The target is a DUF5018 domain-containing protein from Sphingobacteriaceae.

Target sequence: MSSCLKKSLPEYPSFNENEISLVNAEYRFDGGQTMNGQPVVAYQKLNVTQTVDESNSTINIIISVPAANDQFTAEEKAKVVQTNLWFYMNISTAATIKPVTGTPALGDPTDATKPLKYEVTAANGNKRVWTINVTSFTNN

Starting binder sequence: ERKIKPIGLKKNENGNYVVRIQLPEDDPERAEAIRAAAKEAGVSLEQIPQDRLEFVESSDLATIKAFLAAVQ

The two are predicted to dock like this:
């Protein structure tokens, strides 16, 4: 036995998952606030319902724009179109995600009338390309 | 060099200020520097497995303002 104890190993094992668990969509706009002399980006989360097709690495989503409120005014709601949305994803623990060429980066303005493709890399290095399709977009 | 924009300034249920920031894509050195600045400033960053979107939280708005200035 060595004269010193081994350093404790991490409690959690290396993760092998490369899933997108939740697709988040929002609309970003200038809400008029400033901080440190620069505009604060306002946002409104959109309603998303998703159906996952695991065998084809595809997530089909339905997006609807919620009712206006004091911050997300009727004027701003009227501007929300499927060609100008913002996305971010909840993914598997310790995984990473990047856009496939032709899909805008997460957090950049995105035309969601086209299939969106992201590569998710598990902590163990396994890669999976997910396709996100918006099958319905409504803004009543 | 891209500015780090505050996204949504809100008060949560606990009375803390929360702002979101988008960590830069393909600049892991800058992303790490931003995380280090958060630790030094004493703001909490949310470590949910979300790509490049971090939730910056503090009970003190001035602390968030100082952090945002430091990461530009």

Every structure and binding outcome here was computed, and none was measured.

## Variant 1

Changing binder arginine 20 to lysine, glutamate 25 to tyrosine and alanine 69 to aspartate seemed, by prediction, unfavorable to binding. Lys20 kept the salt bridge to target Glu26, and Tyr25 reached target Met89, Ile97 and Leu106, while Asp69 found no partner. However, the pose shifted, and binder Lys65 and Leu68 in the second helix left target Met35, possibly outweighing the gains. The starting design remained the current lead.

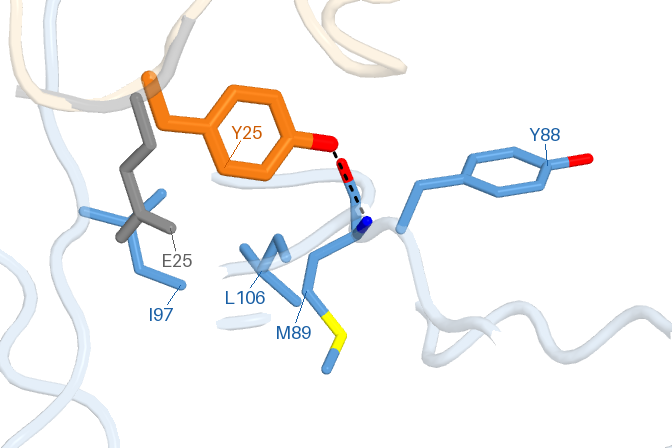
Glutamate 25 to tyrosine near target Tyr88, Met89, Ile97 and Leu106, with the old binder overlaid on the new pose (old side chain gray, new orange, target residues blue). In every panel, a dashed line is a polar contact in that particular model; the text counts only contacts that most of the models share.

## Variant 2

With binder proline 6 to leucine, glutamine 22 to glutamate and alanine 69 to aspartate, predicted binding was better. In the first strand, Leu6 kept the backbone hydrogen bond to target Val41 and lay against target Gln38 and Val40. Glu22 turned a glancing contact with target Arg28 into a salt bridge, and Asp69 now hydrogen-bonded to target Asn36. Pairing opposite charges plausibly helped, though no substitution was isolated. All three were carried forward.

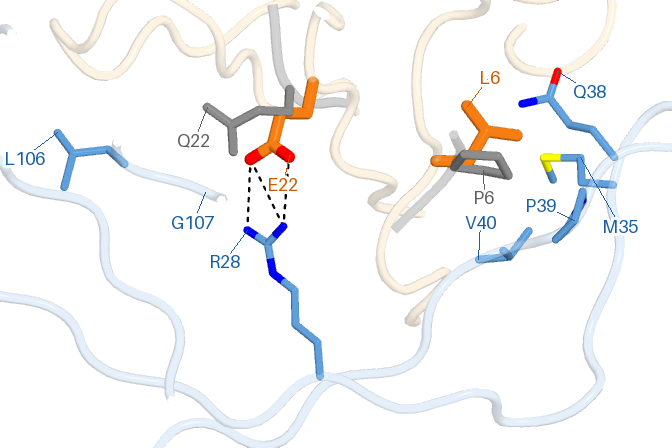
Proline 6 to leucine and glutamine 22 to glutamate, with target residues including Arg28, Gln38 and Val40.

## Variant 3

Judged against the current lead, the variant with binder leucine 6 to valine, isoleucine 7 to leucine and lysine 10 to isoleucine had a looser predicted hold. Val6 kept its backbone bond but lost target Gln38 and Val40, and Ile10 gave up the lysine's contact with target Tyr43. Leu7 added target Val41, apparently too little to compensate.

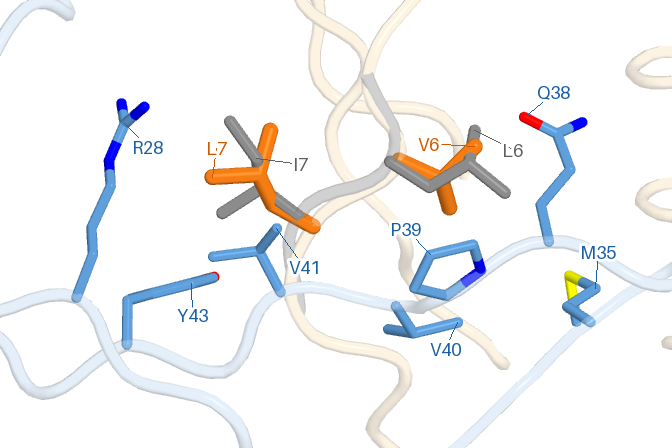
Leucine 6 to valine and isoleucine 7 to leucine, near target Gln38, Val40, Val41 and Tyr43.

## Variant 4

Binder glutamine 50 to lysine, leucine 53 to serine and leucine 61 to phenylalanine were together a step backward in predicted binding. Loop residue 50 traded a hydrogen bond with the backbone of target Met89 for one with target Thr93. Phe61 touched target Met35 as leucine had. The small, polar Ser53 lost target Tyr88, and uncovering that ring may have contributed.

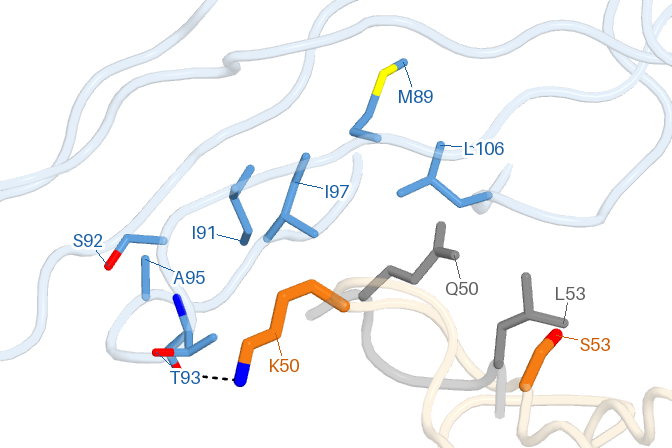
Glutamine 50 to lysine and leucine 53 to serine, with target residues including Met89, Ile91 and Thr93.

## Variant 5

On this prediction, binder leucine 6 to asparagine, leucine 9 to asparagine and leucine 61 to tryptophan made binding much weaker. The variant could not be placed reliably on the target. The three leucines had covered target Met35, Gln38 and Val40, so polar amides probably suited this largely greasy patch poorly, though the bulky tryptophan could also have interfered.

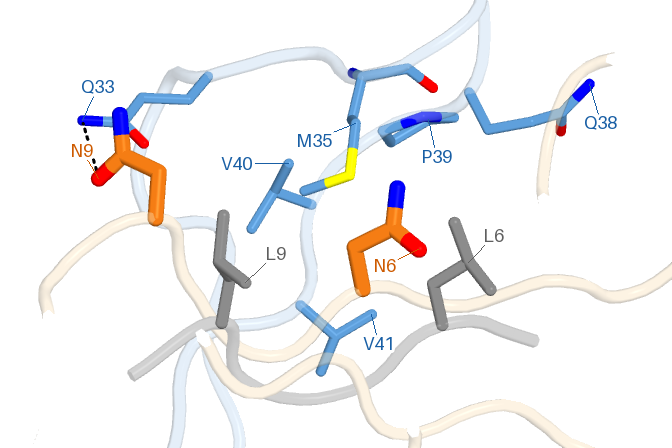
Leucine 6 to asparagine and leucine 9 to asparagine, near target Met35, Gln38 and Val40.

## Variant 6

Placed in the current lead, binder leucine 9 to phenylalanine and isoleucine 64 to leucine appeared favorable to predicted binding. Leu9 had touched only target Met35, whereas the larger ring spanned target Gln33, Met35 and Val40. In the second helix, Leu64 gained Met35 on the target as binder Leu61 lost it. Fuller nonpolar coverage of this loop was a likely explanation, and both substitutions were kept.

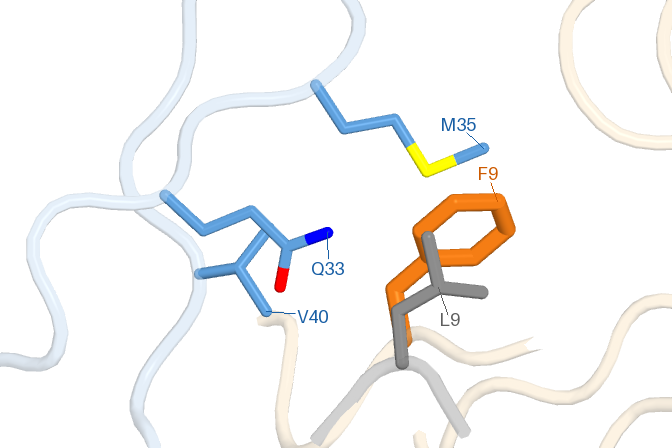
Leucine 9 to phenylalanine, with target Gln33, Met35 and Val40.

## Variant 7

When binder isoleucine 48 was changed to leucine and serine 58 to phenylalanine, expected binding was poorer. Ile48, in the fourth strand, had grazed target Tyr88 and Met89, but neither new side chain made a lasting contact. Elsewhere, binder Lys5 left target Val41 and binder Pro49 left target Ser92. The contacts did not clearly explain the decline.

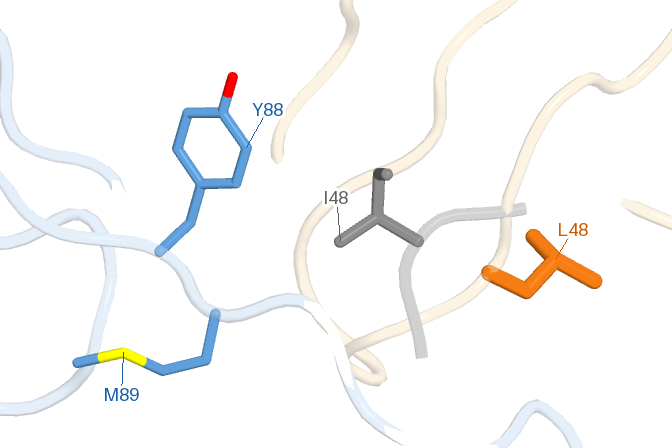
Isoleucine 48 to leucine, near target Tyr88 and Met89.

## Variant 8

The variant carrying binder glutamine 50 to glutamate and leucine 68 to valine was modelled as holding the target more loosely than the current lead. Glu50 settled against target Tyr88, while binder Phe55 lost that ring. Val68 still reached target Met35, but its helix neighbors Leu64 and Lys65 no longer did, suggesting that the shorter side chain seated the helix less well.

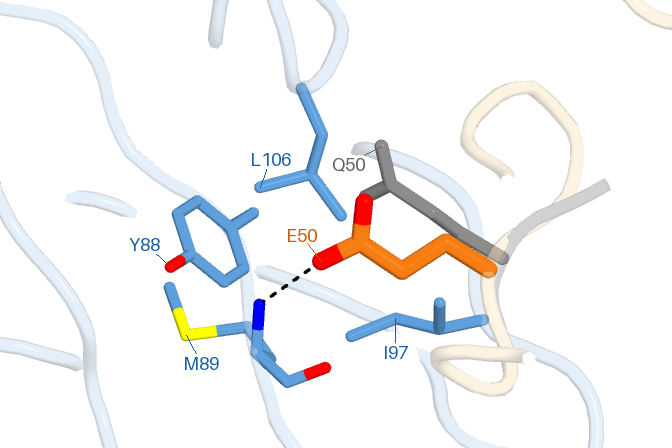
Glutamine 50 to glutamate, with target Tyr88, Met89, Ile97 and Leu106.

## Variant 9

In terms of predicted binding, binder isoleucine 7 to tyrosine, lysine 10 to valine and glutamine 50 to isoleucine were a large step backward. No dependable binding arrangement emerged. Lys10 and Gln50 had only brushed the target, whereas Ile7 had rested on target Val41 and Tyr43. A tyrosine might have crowded the paired strands there, but this was not tested alone.

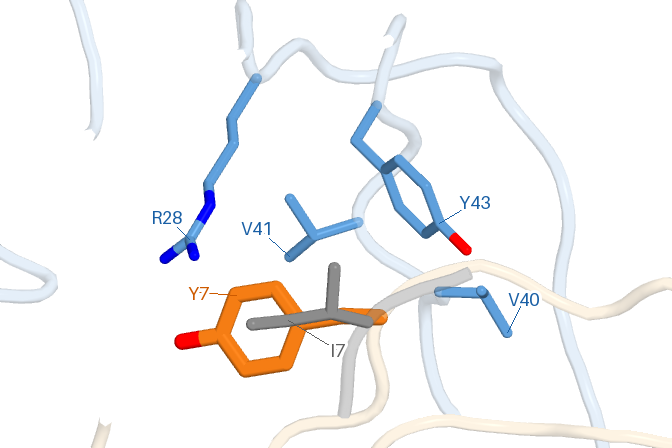
Isoleucine 7 to tyrosine, with target Arg28, Val40, Val41 and Tyr43.

## Variant 10

Binder isoleucine 7 to proline and arginine 20 to methionine were predicted to make binding much weaker. The binder adopted a different pose, in which Pro7 only skimmed target Arg28 and Tyr43. Arg20, in the third strand, had formed a salt bridge with target Glu26 and engaged target Tyr43 and Tyr88; the uncharged methionine lay against target Met35 instead. Proline also fits strands poorly, so either change could have displaced the binder.

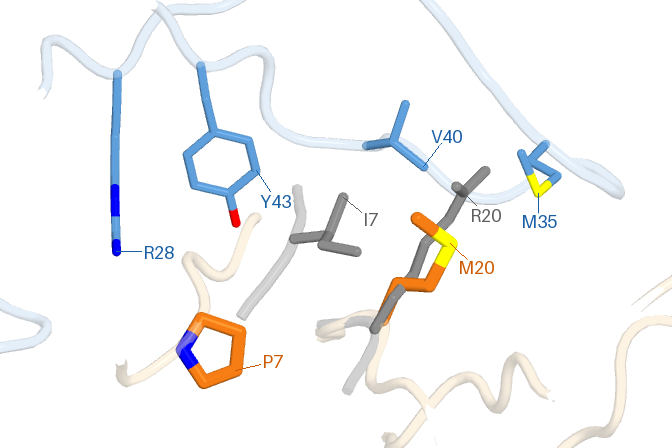
Isoleucine 7 to proline and arginine 20 to methionine near target Arg28, Met35, Val40 and Tyr43, with the old binder overlaid on the new pose.

## Variant 11

Introducing binder leucine 6 to valine, phenylalanine 9 to glutamine and lysine 10 to aspartate seemed strongly unfavorable to predicted binding. Val6 retained target Val40 but lost target Gln38, Gln9 kept only target Met35, and Asp10 had no stable partner. Binder Ile4 also lost its hydrogen bond to target Gln38. Reduced nonpolar coverage of the target loop was again a plausible cause.

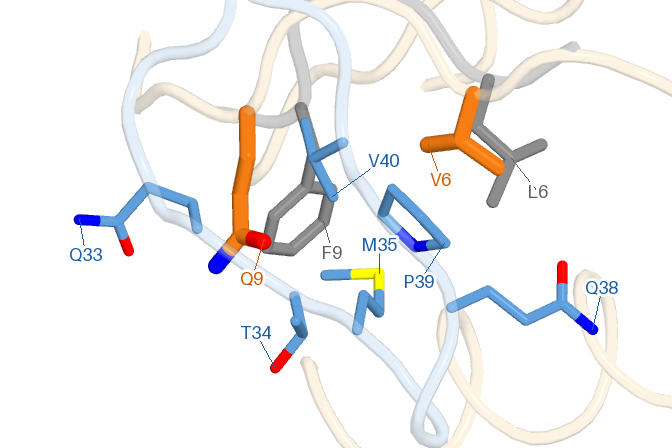
Leucine 6 to valine and phenylalanine 9 to glutamine, near target Gln33, Met35, Gln38 and Val40.

## Variant 12

With binder isoleucine 7 to leucine, arginine 20 to glutamine and arginine 52 to glutamine, binding was expected to be far poorer. Leu7 exchanged target Val41 for target Arg28. Gln20 hydrogen-bonded to target Tyr43 but lost the salt bridge to target Glu26. Gln52, in the fifth strand, lost both target Asp108 and the backbone of target Leu106. Neutral amides evidently could not replace these charge pairs.

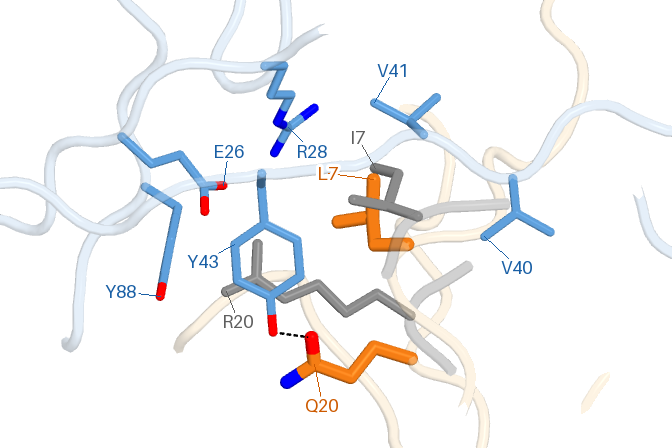
Isoleucine 7 to leucine and arginine 20 to glutamine, with target residues including Glu26, Arg28, Val41 and Tyr43.

## Variant 13

Against the current lead, the variant with binder phenylalanine 55 to tyrosine, lysine 65 to methionine and leucine 68 to serine had a much looser computed hold. Tyr55 lost target Tyr88. Met65 still touched target Asn36, but without the hydrogen bond or the contact with target Met35, which Ser68 scarcely reached. The helix had probably lost much of its purchase on that loop.

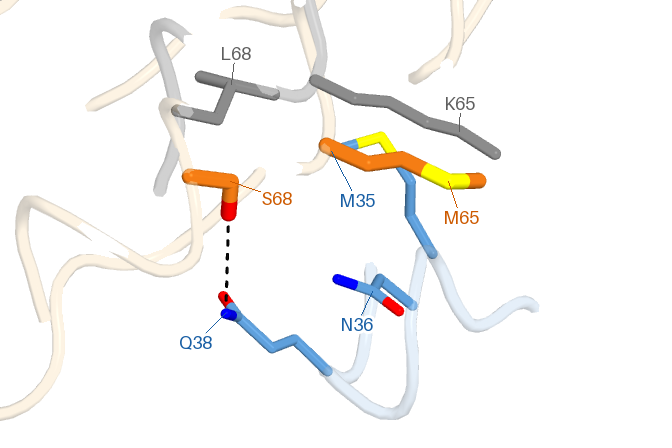
Lysine 65 to methionine and leucine 68 to serine, with target Met35, Asn36 and Gln38.

## Variant 14

Binder phenylalanine 9 to leucine, arginine 20 to glycine and arginine 52 to tyrosine amounted to a major setback in predicted binding, and no trustworthy pose was obtained. Leucine had been tolerated at position 9 in earlier leads. Suspicion therefore fell more on removing the arginines that had paired with target Glu26 and Asp108.

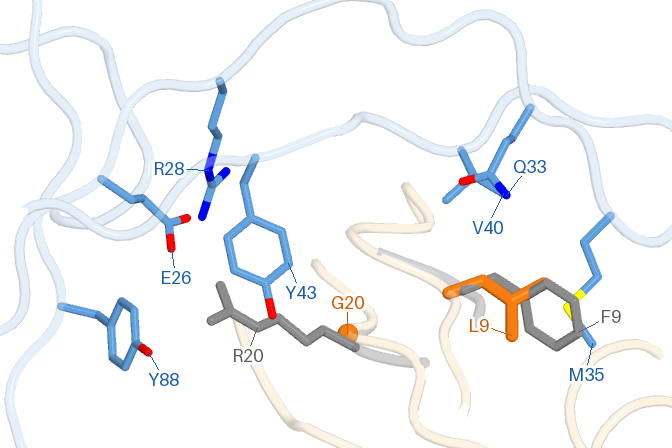
Phenylalanine 9 to leucine and arginine 20 to glycine, with target residues including Glu26, Met35, Val40 and Tyr43.

## Variant 15

On this prediction, binder serine 44 to arginine, isoleucine 48 to leucine and proline 49 to isoleucine, all in the fourth strand, made binding stronger. Position 49 moved from target Ile91, Ser92 and Thr93 to target Tyr88 and Leu106, a hydrophobic surface suited to isoleucine. Leu48 also met target Tyr88, which binder Leu53 and Phe55 vacated, while Arg44 made no persistent contact. Leu48 had lacked that contact in variant 7, so it may have depended on Ile49. All three were carried forward.

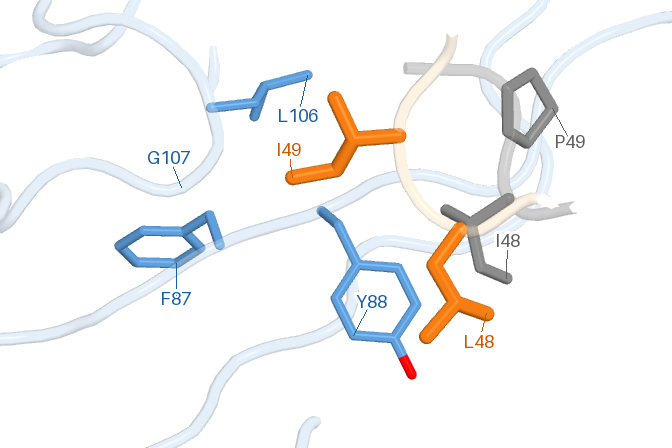
Isoleucine 48 to leucine and proline 49 to isoleucine near target Phe87, Tyr88, Leu106 and Gly107, with the old binder overlaid on the new pose.

## Variant 16

Adding binder lysine 5 to glutamate, leucine 53 to proline and lysine 65 to serine appeared highly unfavorable to predicted binding. Glu5 removed a like-charge approach to target Arg28, and Ser65 hydrogen-bonded to target Asn36 but lost target Met35. Pro53 touched target Tyr88, while binder Leu48 left it and binder Ile7 left target Val41. Proline may have distorted the fifth strand, though the cause remained uncertain.

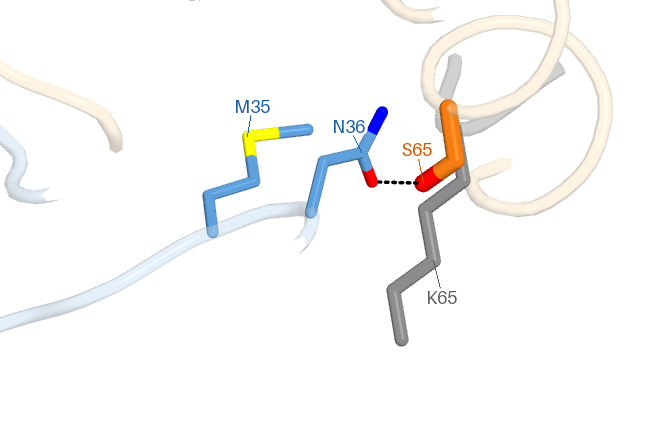
Lysine 65 to serine, with target Met35 and Asn36.

## What the predictions favored

Variant 15 was the best design overall, with a confidently modelled interface and far better predicted binding than the start.

Final binder sequence: ERKIKLIGFKKNENGNYVVRIELPEDDPERAEAIRAAAKEAGVRLEQLIQDRLEFVESSDLATLKAFLDAVQ

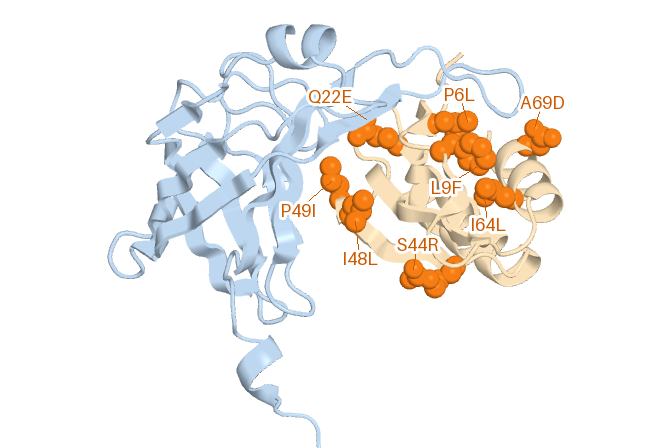
The final complex, with the target pale blue, the binder pale orange and side chains that differ from the start as orange spheres.

Because substitutions always came in groups, preferences at single positions remained inferences. The predictions favored a binder strand paired with target Val41 through the backbones of positions 6 and 8, with isoleucine between them. Around target Met35 and Val40 they favored sizeable nonpolar side chains: binder Leu6, Phe9, Leu64 and Leu68. Binder Lys65 and Asp69 added hydrogen bonds to target Asn36, and binder Leu48 and Ile49 covered a second hydrophobic patch formed by target Tyr88 and Leu106.

They also favored complementary charges: binder Arg20 opposite target Glu26, binder Glu22 opposite target Arg28, and binder Arg52 opposite target Asp108. The changes to avoid, on these predictions, were neutralizing those arginines, putting smaller or polar residues at binder positions 6, 9 and 68, shortening binder Lys65, and introducing proline into the binder's strands.